A site made of exposed β-strands asks two things of a binder: polar partners for its backbone groups, and cover for the hydrophobic side chains that lie among its charged ones. A bacterial DUF2188 domain-containing protein posed this problem to a nanobody. All structures and outcomes here were computed rather than measured, with each effect judged by comparing predicted interfaces.

The target sequence was: MSKNIHITPREKGWAVKIEGNQKASKVLPTQQEAIEAGRQKAKDNHSELLIHSKDGKINRRDSFGNDNFPPRG

The starting nanobody was: QVQLVESGGGMVQPGGSLRLSCAASGFTGRVLVDSWVRRAPGKGPEWVSVISYDGSFISYADSVEGRFTISRDNAKNTLYLQMNSLKPEDTALYYCARHERRGRDSDRYWGQGTQVTVSS

Computed backbone of the complex, before any changes:
């Protein structure tokens, strides 16, 4: 089971949180910093990075999971 | 044809409680997260809470943390929001949203909204 990584807004900064963990791994001052830290964690977990905006959109979704050429049937 | 249907809104006094539900149907993809988003009169959308499919990730906006609880019942394809200690600033149209992974189609779907009004 891969654990996805979420970037969520906070009153001050942006939290990087791994699914299954109760607390954020990091809270960083800018979204860009949080995204870079989260991207590395998603690569390490072979999972997806989901970036949440303050208005409820997921602005970006990066996948680092299994990248088989065409989906297996 | 996918559908999200919110219910449970209404009028309450400050300090009151409501429980919102969001029934999902017709979805065939893998759910990444479901969320509650609200739109107060004259304002843009504001994220309220989000939950992953297996419940292993839950997060709240700072403005509602400690007062609202998101949950889900996957056997019923239903998302819930328990809202306690309601304040006038919680007055809004509340939408549920589903983000799922399915090919090239849009990954995000919204319901029609359910109105919550908190007023003395």
């Amino acid at each position: 089971m891969s654990k996805n990584i979420h970037i969520t807004p906070r009153e001050k900064g942006w939290a990087v949180k791994i699914e299954g963990n109760q607390k954020a791994s990091k809270v960083l001052p800018t979204q860009q910093e949080a995204i870079e830290a989260g991207r590395q964690k998603a690569k390490d977990n072979h999972s997806e990075l989901l970036i949440h905006s303050k208005d409820g959109k997921i602005n970006r979704r990066d996948s680092f999971g299994n990248d088989n050429f065409p989906p297996r049937g | 044809q996918v559908q999200l249907v919110e219910s449970g809104g209404g009028m309450v006094q400050p300090g009151g409680s409501l429980r919102l539900s969001c029934a999902a149907s017709g979805f065939t993809g893998r759910v990444l997260v479901d969320s509650w988003v609200r739109r107060a009169p004259g304002k843009g959308p504001e994220w309220v809470s989000v939950i992953s499919y297996d419940g292993s990730f839950i997060s709240y906006a700072d403005s509602v943390e400690g007062r609202f609880t998101i949950s889900r019942d996957n056997a019923k394809n239903t998302l819930y929001l328990q809202m306690n200690s309601l304040k006038p600033e919680d007055t809004a149209l509340y939408y549920c949203a589903r983000h799922e992974r399915r090919g090239r189609d849009s990954d995000r779907y919204w319901g029609q909204g359910t109105q919550v009004t908190v007023s003395s």

Numbering is sequential along each chain and follows no antibody scheme. In the starting model, the binder's framework residues P45, W47 and D62 met the target around P9, E11 and K54 to G56. CDR2 lay against target H6, H52 and the stretch from K17 to G20, CDR1 against target L50, and CDR3 against target E48, K57 and I58. Each mutant was made from, and compared with, the best design so far, called the template.

The first mutant carried R108W, replacing a CDR3 arginine that rested against target K57. The result was a large predicted loss. No reliable pose emerged, so the contacts offered no explanation, although the rigid indole may have been hard to accommodate.

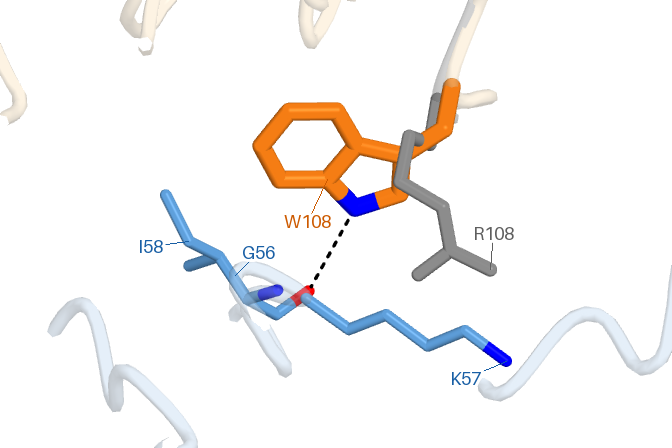
R108W is shown beside target G56, K57 and I58, with the old side chain gray, the new one orange and target residues blue. Each close-up shows one of several predicted models, with close polar atoms joined by dashes; the description keeps to bonds found in a majority of the models.

V50Q and S56V were made together in CDR2, where V50 touched target H52 and S56 shared a main-chain hydrogen bond with target G20. The pair was predicted to be deleterious. This mutant could not be placed with confidence. Burying an amide at a nonpolar contact might have been costly, but the two effects were not separated.

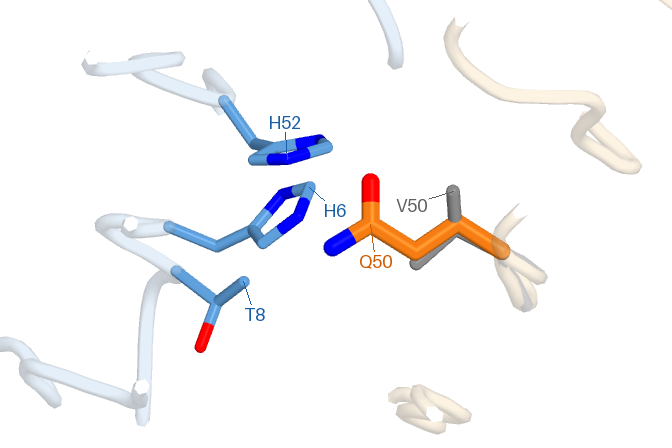
V50Q is shown laid onto the template's pose, near target H6, T8 and H52.

R108Q exchanged the arginine lying against target K57 for a shorter, uncharged side chain. It brought a large predicted gain, and the mutant became the template. Q108 hydrogen-bonded to the backbone of target G56 and I58, while binder R104 gained a backbone hydrogen bond to target R60. An amide can both donate and accept hydrogen bonds, which probably suited this exposed strand, and removing a positive charge beside target K57 may also have helped.

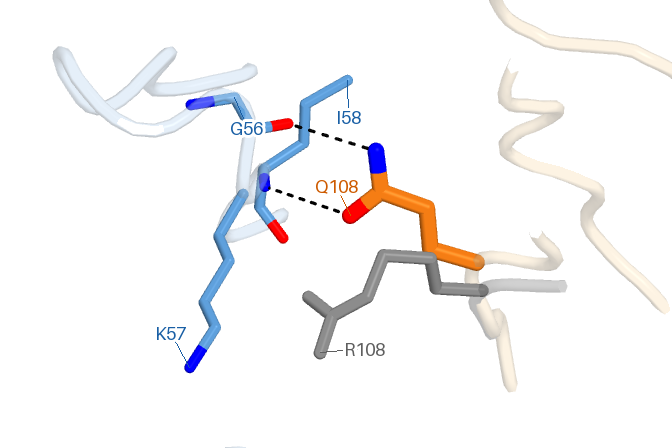
R108Q is shown with target G56, K57 and I58.

The next mutant combined I58K in CDR2 with S106L in CDR3. Binder I58 had made a backbone hydrogen bond to target K17, and binder S106 had both touched and hydrogen-bonded to target R60. A predicted loss followed. K58 kept the backbone bond, but L106 only grazed target I58 and R60. Binder Q108 lost its bonds to the strand, and binder L32 left target L50. Removing the serine hydroxyl may have loosened CDR3, though the lysine could also have contributed.

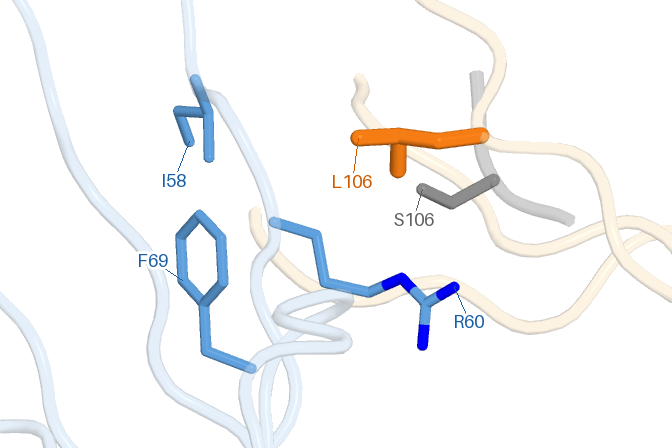
S106L is shown near target I58, R60 and F69.

Q108Y put a phenol in place of the amide bonded to the backbone of target G56 and I58. This substitution was predicted to be deleterious. The tyrosine simply leaned on target K57, and the pose shifted. Binder H99 gained contacts with the strand, while binder F57, R101 and S106 each gave up an interaction. The ring apparently could not reproduce the glutamine's fit to the backbone.

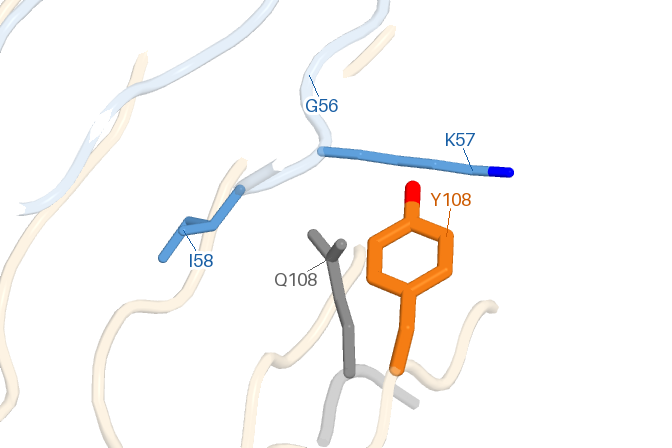
Q108Y is shown against target G56, K57 and I58.

In H99D, a CDR3 histidine that lay against target I58 became a carboxylate. The predicted loss was large. D99 still touched that isoleucine and even formed a salt bridge with target R61, but the hydrogen bonds from binder R104 to target R60 and from binder Q108 to target I58 disappeared. The ion pair probably did not repay the cost of stripping water from a charge beside a hydrophobic residue.

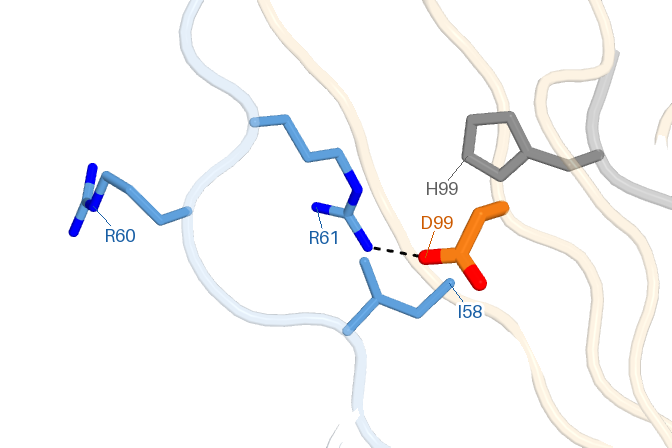
H99D is shown with target I58, R60 and R61.

I58Y was paired with R101N. Binder I58 had its backbone bond to target K17, while R101 in CDR3 formed a salt bridge with target E48, close to the like charge of target R60. The combination was predicted to be neutral. Y58 lay against target Q22 and made a backbone hydrogen bond to it, and N101 hydrogen-bonded to target E48 and R60. These contacts may have offset the loss of the salt bridge and of the bond from binder Q108 to target I58. The template was retained.

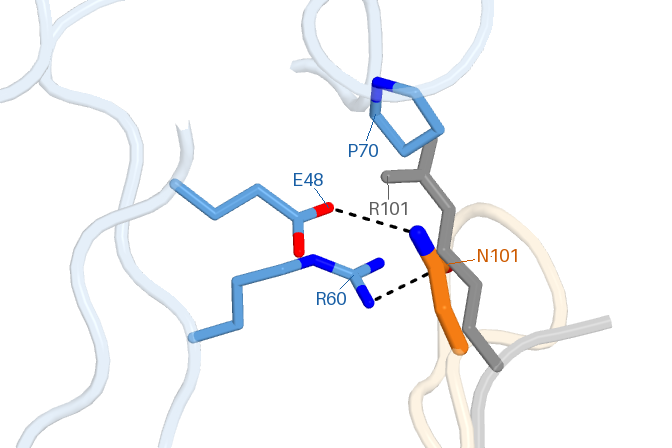
R101N is shown among target E48, R60 and P70.

S59R lengthened a CDR2 residue that had only brushed target T8, and it gave a predicted loss. The arginine lay against target K17, so repulsion between the positive charges plausibly outweighed the added contact.

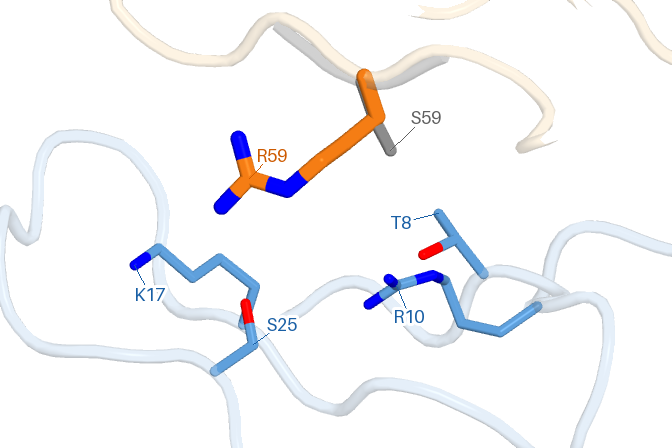
S59R is shown near target T8, R10, K17 and S25.

In CDR1, L32N replaced a leucine touching target L50 with a polar residue of similar size. It was predicted to be beneficial and joined R108Q in the template. N32 preserved the contact. Elsewhere, binder R101 and W110 settled against target R60 and G56, respectively, and binder S106 lost its hydrogen bond to R60. The contacts gave no clear reason for the gain, though an amide may have better suited the charged surroundings of target L50.

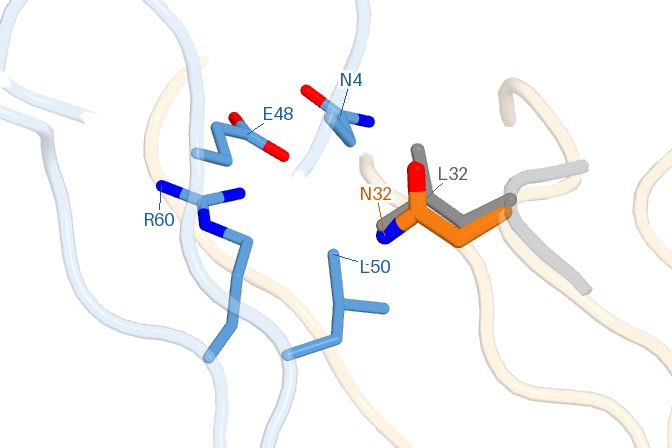
L32N is shown with target N4, E48, L50 and R60.

I58Y was then combined with H99F. In this template, binder I58 kept its backbone bond to target K17, and binder H99 touched target I58 and R60. The mutant showed a predicted gain, and both substitutions were carried forward. Y58 retained the backbone bond and added a hydrogen bond to target Q22, while F99 reached target L50 as well as I58 and R60. Fuller cover of this hydrophobic patch and the new polar contact were both plausible causes, and neither was tested alone.

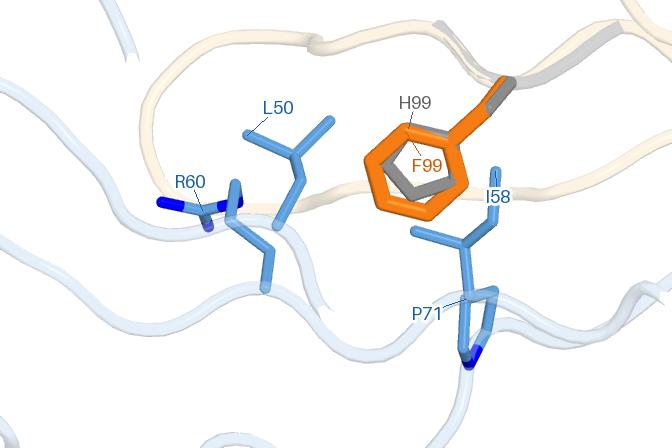
H99F is shown beside target L50, I58, R60 and P71.

Y58W enlarged the binder residue that hydrogen-bonded to target Q22 and held the backbone bond to target K17. Predicted binding was essentially unchanged, and tyrosine stayed in the template. W58 kept the backbone bond and rested against Q22, suggesting that packing could stand in for the polar contact.

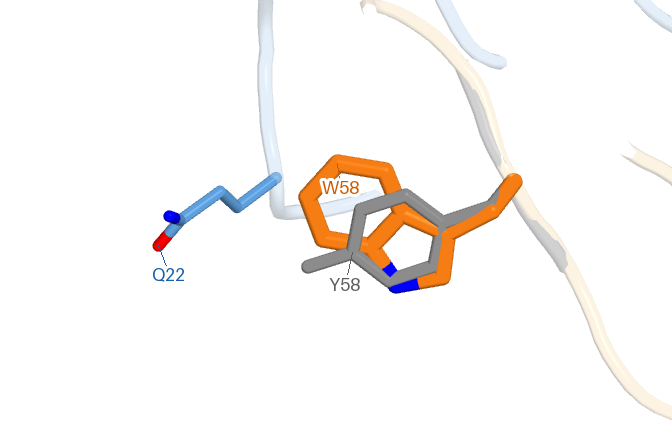
Y58W is shown next to target Q22.

R101N and D105W altered CDR3 together, removing the salt bridge to target E48 and an aspartate in marginal contact with target R60. Their joint effect was predicted to be neutral, and neither was kept. N101 hydrogen-bonded to R60, while W105 made a backbone bond to it and lay against target P70 and R72. Binder G103 replaced R104 as a backbone partner of R60, and binder W47 lost contact with target G56. The new interactions seemed only to balance those given up.

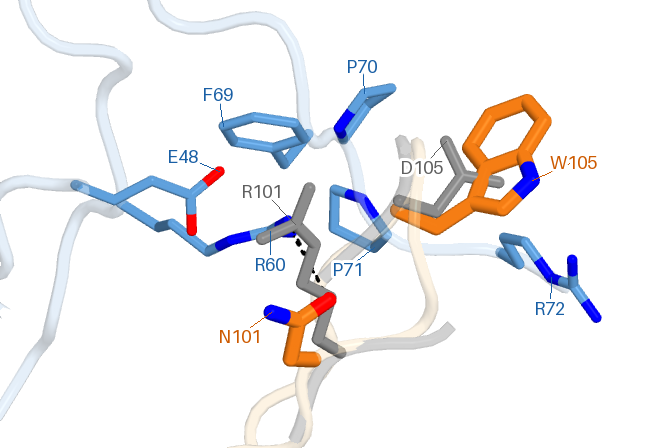
R101N and D105W are shown with target E48, R60 and F69 through R72.

F99I put a branched aliphatic side chain where the ring had spanned target L50, I58 and R60. It was predicted to be strongly deleterious. Of that patch, I99 reached only target I58, and binder W47 parted from target G56. Hydrophobicity alone was apparently insufficient without the reach and flat face of a ring.

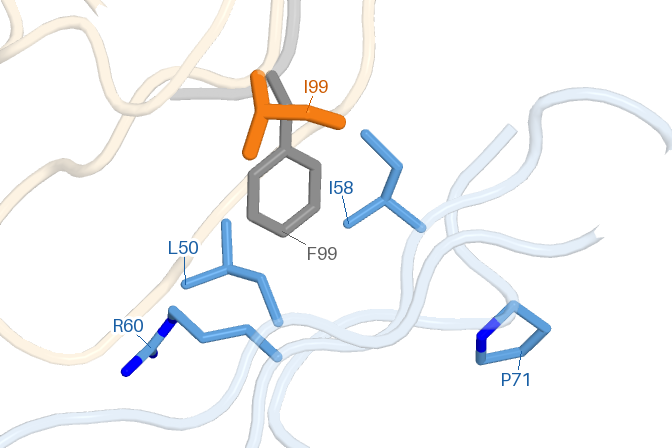
F99I is shown against target L50, I58, R60 and P71.

Another CDR2 mutant carried S52T and F57N. Binder S52 had scarcely reached target E19, whereas F57 had lain across target H6, K17 and E19. A large predicted loss resulted. T52 now touched E19, and N57 stayed against K17 and E19 while bonding to the backbone of target I18. However, the H6 contact vanished, as did the main-chain bond between binder S56 and target G20. Removal of the ring was a likely cause, although S52T may have shared in the effect.

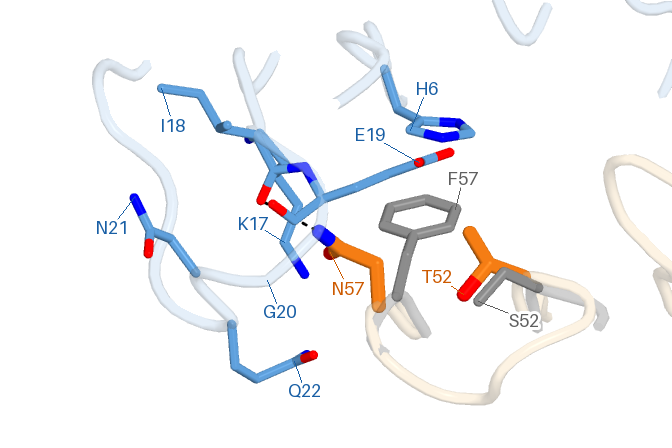
F57N and S52T are shown with target H6 and K17 through Q22.

S59Y replaced a serine that, in the current template, hydrogen-bonded to target R10. The substitution was predicted to be highly deleterious. Y59 pressed against target T8 and K17 without that bond, and neighbouring binder Y58 lost its backbone bond to K17. Taken with S59R, this suggested that large side chains at position 59 crowded the target lysine.

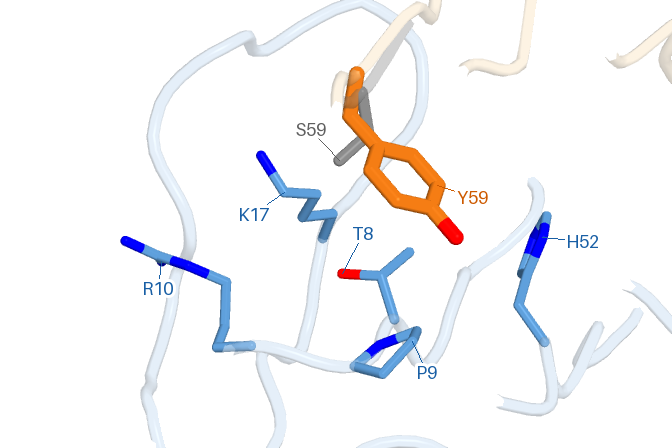
S59Y is shown among target T8, P9, R10, K17 and H52.

S56Q and Q108Y changed two partners of the target backbone, the first bonded to target G20 and the second to target G56 and I58. The outcome was a predicted loss. Binder Q56 preserved the main-chain bond. Y108 touched target G56 and I58 but hydrogen-bonded only to G56. A poorer match to the strand would agree with Q108Y alone, though an effect of S56Q could not be excluded.

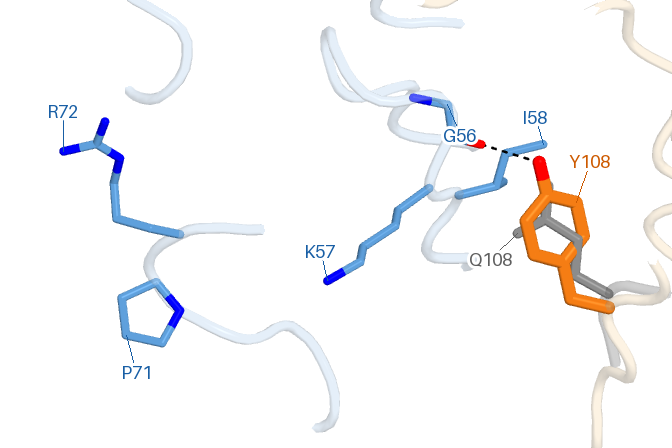
Q108Y is shown near target G56, K57, I58, P71 and R72.

F57Y added a hydroxyl to the ring lying on target H6, K17 and E19, while Q108E turned the amide bonded to target G56 and I58 into a carboxylate. Together they produced a large predicted loss. The model yielded no dependable pose, leaving the cause uncertain. A charged glutamate side chain cannot donate hydrogen bonds to backbone carbonyls, and the new hydroxyl may have lacked room or a partner.

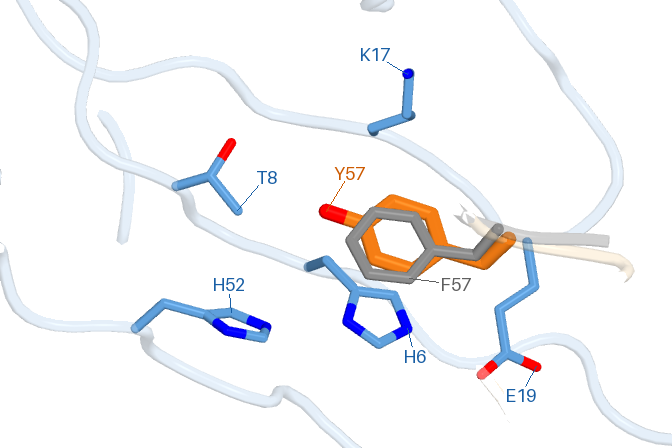
F57Y is shown with target H6, T8, K17, E19 and H52.

The best design overall carried L32N, I58Y, H99F and R108Q. It had a confidently modelled interface and showed a large predicted gain over the start.

Its sequence was: QVQLVESGGGMVQPGGSLRLSCAASGFTGRVNVDSWVRRAPGKGPEWVSVISYDGSFYSYADSVEGRFTISRDNAKNTLYLQMNSLKPEDTALYYCARFERRGRDSDQYWGQGTQVTVSS

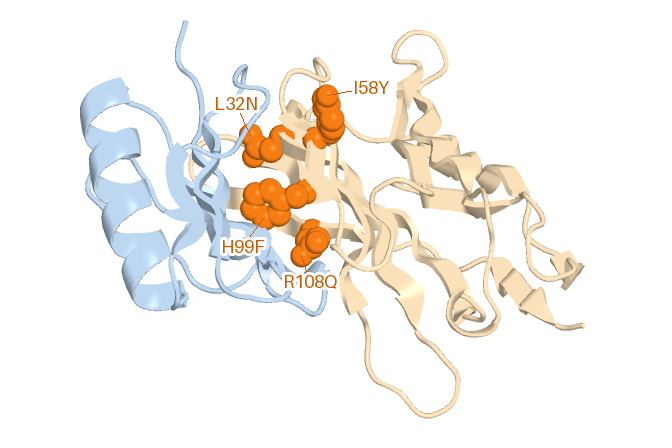
The whole final complex is shown with the target pale blue, the binder pale orange and the side chains that differ from the start as orange spheres.

Against this target, the predictions favored an uncharged amide at binder position 108, bonded to the backbone of target G56 and I58, and an aromatic ring at 99, spanning target L50, I58 and R60. They preferred asparagine to leucine at binder position 32 and a small serine at 59, and accepted tyrosine or tryptophan at 58. Paired substitutions gave less direct support for keeping binder F57 across target H6, K17 and E19, binder V50 on target H52, and binder S106 beside target R60. Main-chain bonds from binder W47 and S56 to target K54 and G20 also carried the modelled interface, while the salt bridge from binder R101 appeared replaceable. The predictions disfavored arginine or aromatic bulk at 108, aspartate or isoleucine at 99, and large residues at 59, even where these offered new contacts of their own.